Scientist: The target is the Sm domain-containing protein from Candidatus Scalindua sp.

Target sequence: MIESKARDFMNEMIGKAVNVVLRNGVAYHGKLKAFDIHTNIVLEDCEEVNRGKRRKLNVVFIVGRNLEICLLDE

Starting binder: MPPKRRLLLLYWDPELGGFRFLEVVMGEEEISEEEAEELIKALEKVKKAIKKSNFDPEYKESLISYIDEVIEYVKERKKSQ

Co-folded model of the target and the binder:
Amino acid sequence: MIESKARDFMNEMIGKAVNVVLRNGVAYHGKLKAFDIHTNIVLEDCEEVNRGKRRKLNVVFIVGRNLEICLLDE
Amino acid sequence: MPPKRRLLLLYWDPELGGFRFLEVVMGEEEISEEEAEELIKALEKVKKAIKKSNFDPEYKESLISYIDEVIEYVKERKKSQ
Repeated sequence: MIESKARDFMNEMIGKAVNVVLRNGVAYHGKLKAFDIHTNIVLEDCEEVNRGKRRKLNVVFIVGRNLEICLLDE
Repeated sequence: MPPKRRLLLLYWDPELGGFRFLEVVMGEEEISEEEAEELIKALEKVKKAIKKSNFDPEYKESLISYIDEVIEYVKERKKSQ
């Protein structure tokens, strides 16, 4: 698995819905806005679920170090 | 529900100390035994992360059900021998 190939696929998914789970269990469902080579990501129009509490966020920045999974299904 | 052509996974692999990226493209040719084993291992890890997540139980079941379908697809397209 190489960095440039993953970057190409992530570019194709900008604007698409993604499911994100952090290592502490906090979960997001939102639109992929941006990412970088360090796996930091920006989501738009997303819902955050944190221990049963939901909030809608216009923009959220997720540091790659906290990221457990990112699932894109299309 | 639109048909799904592609599943993309980005997940943390503690053994490598880094992220892994995997893709499953539905409707492709046969999948090698080595690739199928890798995909199934990754999909099982993603299921565990979803189960532990804060997503609603019903949403978790939906995601897990889809991942199980992808696992079954991978097993079916795996080359024998």

Colleague: All the structures and binding effects we discuss are computed predictions, not measurements.

Scientist: What does L10->S + A49->H do to the binder?

Colleague: Predicted affinity falls sharply, and no reliable bound pose emerges. In the starting design, L10 in the first strand rests against target T39 and C70 and pairs its backbone with C70, while A49 in the first helix meets target I69. Polar replacements probably suit these hydrophobic contacts poorly, though either could be responsible.

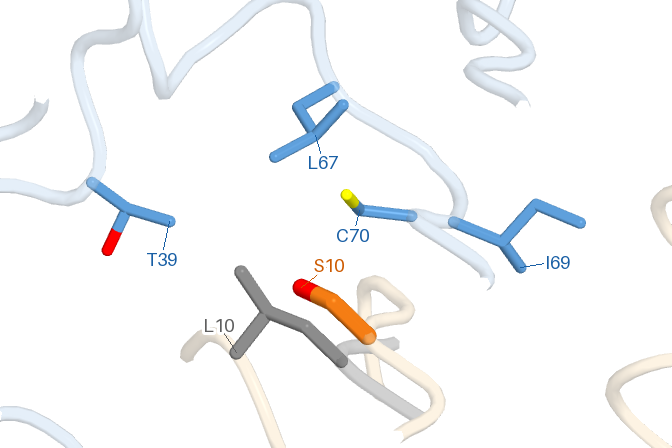
L10->S overlaid on the earlier pose near target T39 and C70, with the old side chain gray, the new one orange and target residues blue. Here and below, any dashes link polar atoms that lie close in one sampled model; some don't hold up in repeat predictions, and the text doesn't count them.

Scientist: What about R20->W, in the second strand?

Colleague: It scores level with the starting design, so it is not kept. Neither arginine nor tryptophan touches the target steadily, and the small contact shifts elsewhere bring no net benefit.

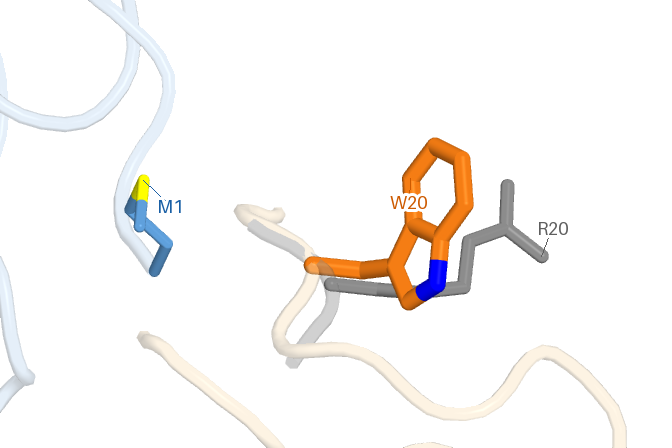
R20->W, shown with target M1.

Scientist: And N54->D, in the loop between the helices?

Colleague: Predicted affinity is essentially unchanged. Aspartate keeps asparagine's hydrogen bonds to the backbone of target G25 and R51 and still lies against target V49 and N50. The similar shape seems to fit, with no evident gain from the charge.

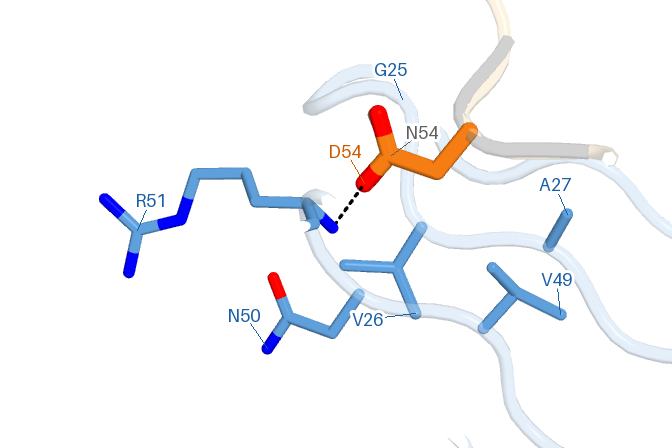
N54->D among target G25, V49, N50 and R51.

Scientist: How does R6->H + F21->L fare?

Colleague: It scores far below the starting design, with no dependable pose. R6, in the first strand, normally forms a salt bridge with target E12 and a backbone hydrogen bond with target E74. F21, in the second, covers A6, F9 and M10 on the target's helix. Losing the charge, the aromatic ring or both could explain the drop.

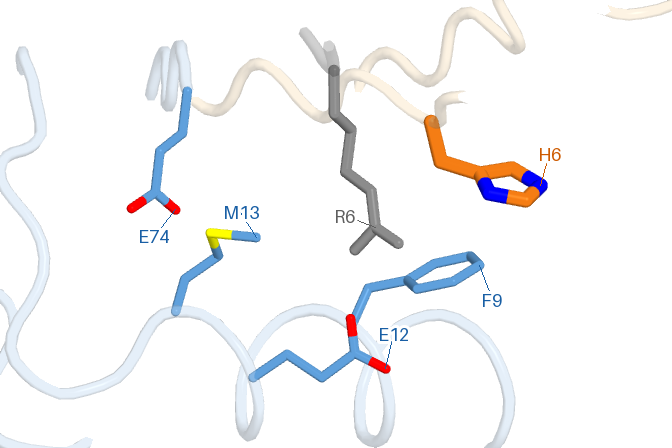
R6->H placed on the earlier pose, with target E12 and E74.

Scientist: What happens with R5->K + R6->E?

Colleague: The pair is predicted to weaken binding greatly, leaving the binder's placement uncertain. Loop residue R5 only grazes target E74, and lysine preserves its charge. Glutamate at position 6 would face the acidic target E12, so I suspect repulsion, although this design does not separate the substitutions.

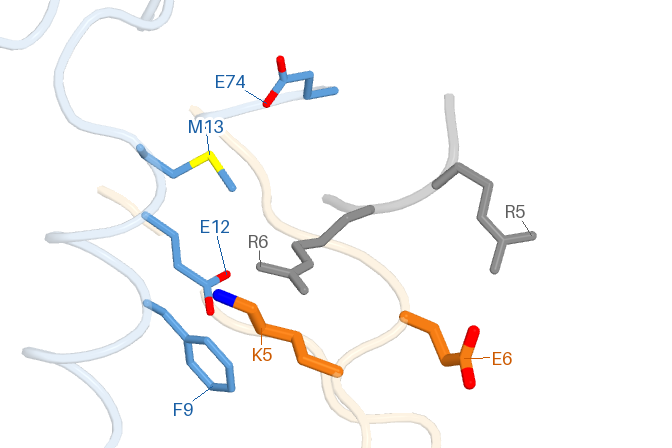
R5->K + R6->E overlaid on the earlier pose near target E12 and E74.

Scientist: And L8->V + Y11->N, both in the first strand?

Colleague: Predicted affinity drops steeply, and no trustworthy complex results. L8 normally nestles against target M13 and L72 and pairs its backbone with L72, whereas Y11 just brushes target E68 and I69. Valine may lack leucine's reach, or asparagine may destabilize the strand.

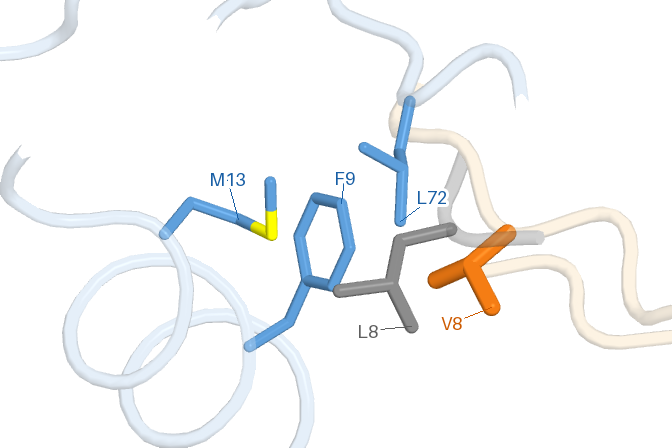
L8->V beside target F9, M13 and L72.

Scientist: What comes of N54->Q + D56->S?

Colleague: It scores about the same as the starting design, which stays in place. Glutamine preserves the loop's hydrogen bonds to target G25 and R51. Serine gives up the salt bridge from D56 to target R54, suggesting that this bridge is dispensable, at least alongside Q54.

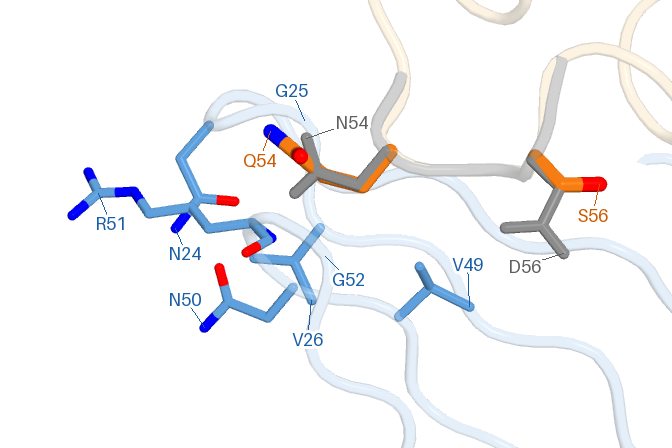
N54->Q + D56->S, with target G25, V49, N50 and R51.

Scientist: How about Y59->S, in the second helix?

Colleague: Predicted affinity falls. Tyrosine lies against target N19 and hydrogen-bonds to both it and target H29. Serine makes no lasting contact, presumably because its hydroxyl cannot reach that far. Binder N54 also loses its hydrogen bond to target R51.

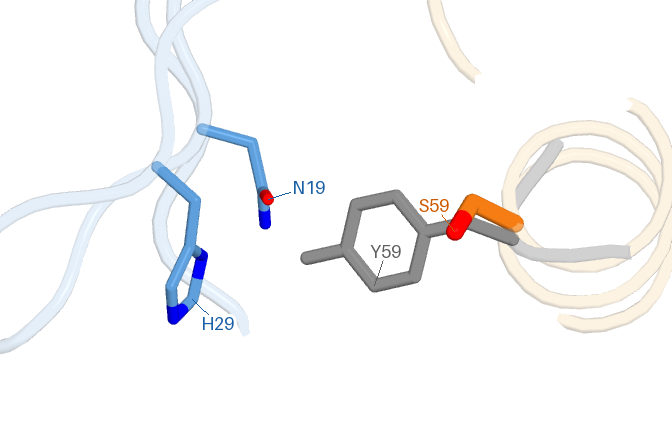
Y59->S opposite target N19 and H29.

Scientist: What does R6->H do alone?

Colleague: It scores far below the starting design and has no reliable pose, so it is damaging even with F21 intact. Histidine is shorter than arginine and mostly neutral, and probably cannot maintain the salt bridge to target E12.

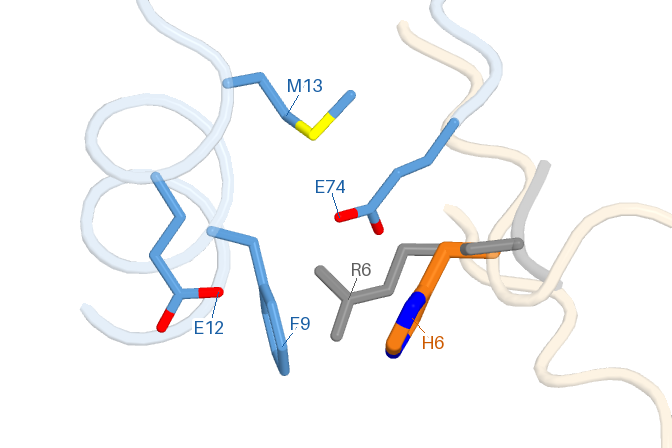
R6->H near target F9, E12, M13 and E74.

Scientist: And F21->N + F55->I?

Colleague: Binding is predicted to weaken severely, with no clear bound arrangement. Asparagine puts a small polar group where F21 covers the target's hydrophobic helix face. Isoleucine removes the loop's ring from target N19, V21, A27 and Y28. Either loss could matter.

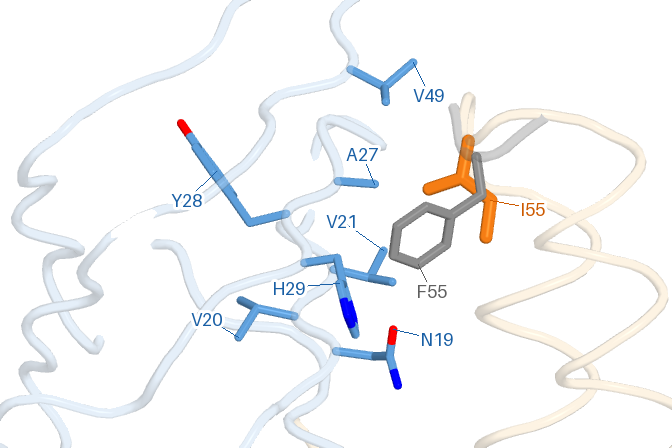
F55->I set on the earlier pose, with target N19, V21, A27 and Y28.

Scientist: What about L10->P + E23->D?

Colleague: Predicted affinity falls a long way, and the pose is unresolved. Proline lacks a backbone amide hydrogen, so it probably disrupts strand pairing at target C70. Aspartate also shortens the second-strand side chain that leans on target F9, and its share is unknown.

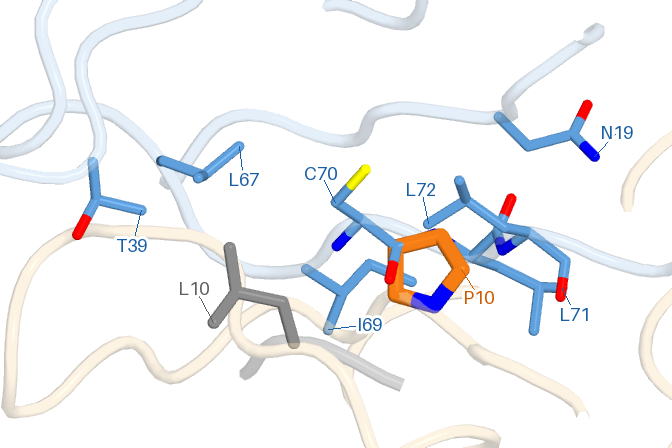
L10->P overlaid on the earlier pose beside target T39 and C70.

Scientist: How does R5->K + F55->G compare?

Colleague: It scores below the starting design. K5 sits more closely against target E74, but glycine only skims the patch that F55 fills. The loop rearranges, with binder S53 moving from target V21 to G25. Losing the ring is the likelier cause, though it is not isolated.

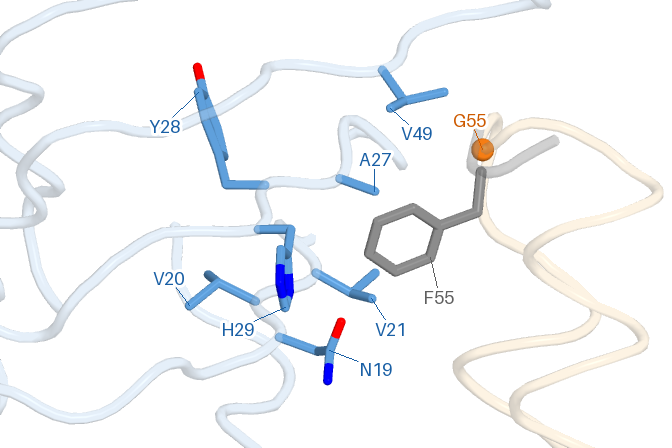
F55->G facing target N19, V21, A27 and Y28.

Scientist: What does R20->D do?

Colleague: Predicted affinity plunges, and no convincing pose remains. Contacts do not explain this, since R20 has no steady target partner. Tryptophan is tolerated, so positive charge seems unnecessary. Perhaps the negative charge, or aspartate's poor fit to strands, is the problem.

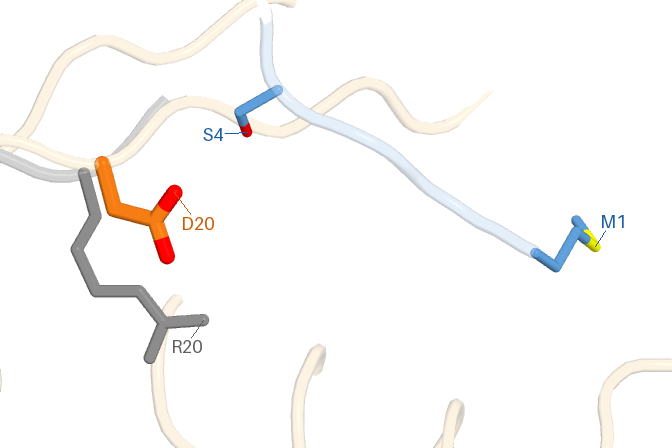
R20->D, shown with target M1 and S4.

Scientist: And F21->M?

Colleague: Predicted affinity holds steady, leaving the starting sequence as the best design so far. Methionine keeps contact with target F9 but not A6 or M10. Meanwhile, binder L8 gains contact with that same F9 and binder E23 loses it. A flexible hydrophobic side chain appears adequate here.

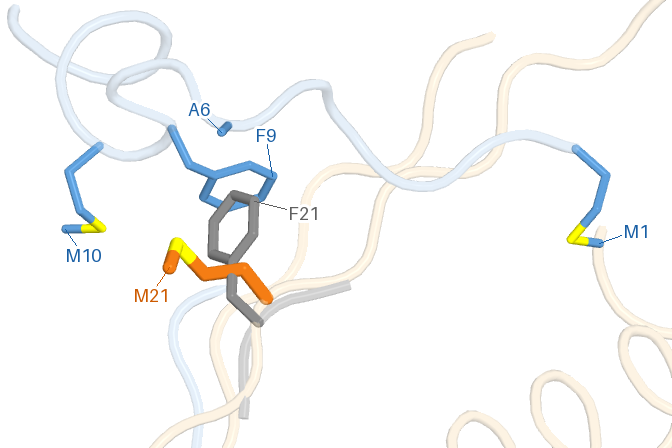
F21->M beside target A6, F9 and M10.

Scientist: What happens with E23->K?

Colleague: Predicted affinity rises, making this the best design so far. Where glutamate leans on target F9, lysine forms a salt bridge with target E12, and binder L8 gains contact with both. Replacing a negative charge with a positive one near E12 plausibly explains the gain.

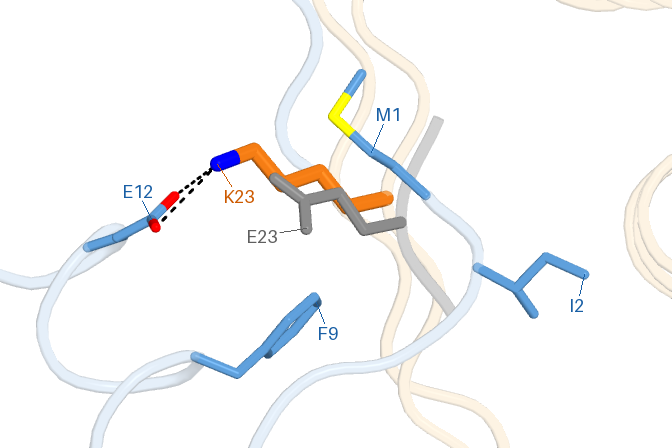
E23->K near target F9 and E12.

Scientist: With K23 carried forward, what does V46->A + N54->E do?

Colleague: It scores above the best design so far, and both substitutions are kept. In the first helix, alanine largely gives up valine's contact with target I69, while binder L9 gains contact with target I69 and L71. E54 keeps the backbone bond to target G25 and hydrogen-bonds to the backbone of target R51. The smaller alanine may let L9 settle in, or glutamate may suit the basic target loop, but neither can take the credit alone.

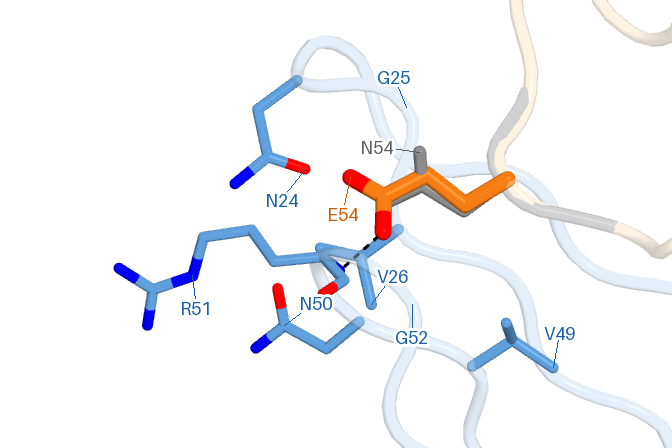
N54->E among target G25, V49, N50 and R51.

Scientist: Which design is best overall?

Colleague: The one carrying E23->K + V46->A + N54->E, whose predicted affinity is far above that of the start.

Final binder: MPPKRRLLLLYWDPELGGFRFLKVVMGEEEISEEEAEELIKALEKAKKAIKKSEFDPEYKESLISYIDEVIEYVKERKKSQ

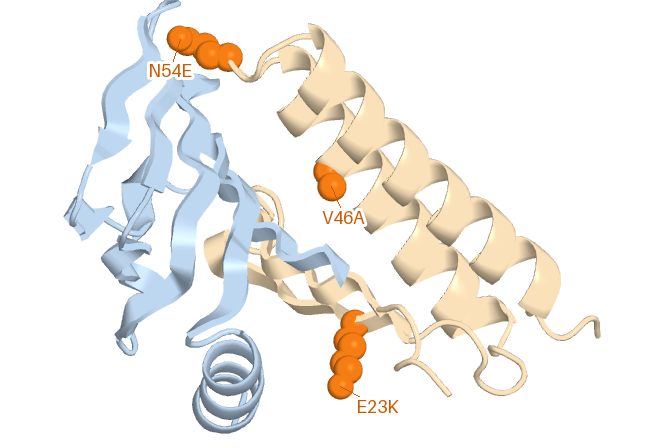
The whole final complex, with the target pale blue, the binder pale orange and the substituted side chains as orange spheres.

Scientist: So what does this target want from a binder?

Colleague: The predictions favor a strand whose positions 6, 8, 10 and 12 pair with the backbone of target E74, L72, C70 and E68, with leucines at 8 and 10 covering hydrophobic surface. They also favor long, positive side chains at binder positions 6 and 23, both reaching target E12.

Elsewhere on the binder, they support phenylalanine or methionine at 21 against target F9, tyrosine at 59 for target N19 and H29, and probably an aromatic ring at 55. Position 54 accepts several polar residues, and the best design combines glutamate there with alanine at 46.

They argue against histidine at 6, aspartate at 20 and serine at 59. Judging only from paired substitutions, they also disfavor an acid at 6, serine or proline at 10, and smaller side chains at 8 or 55.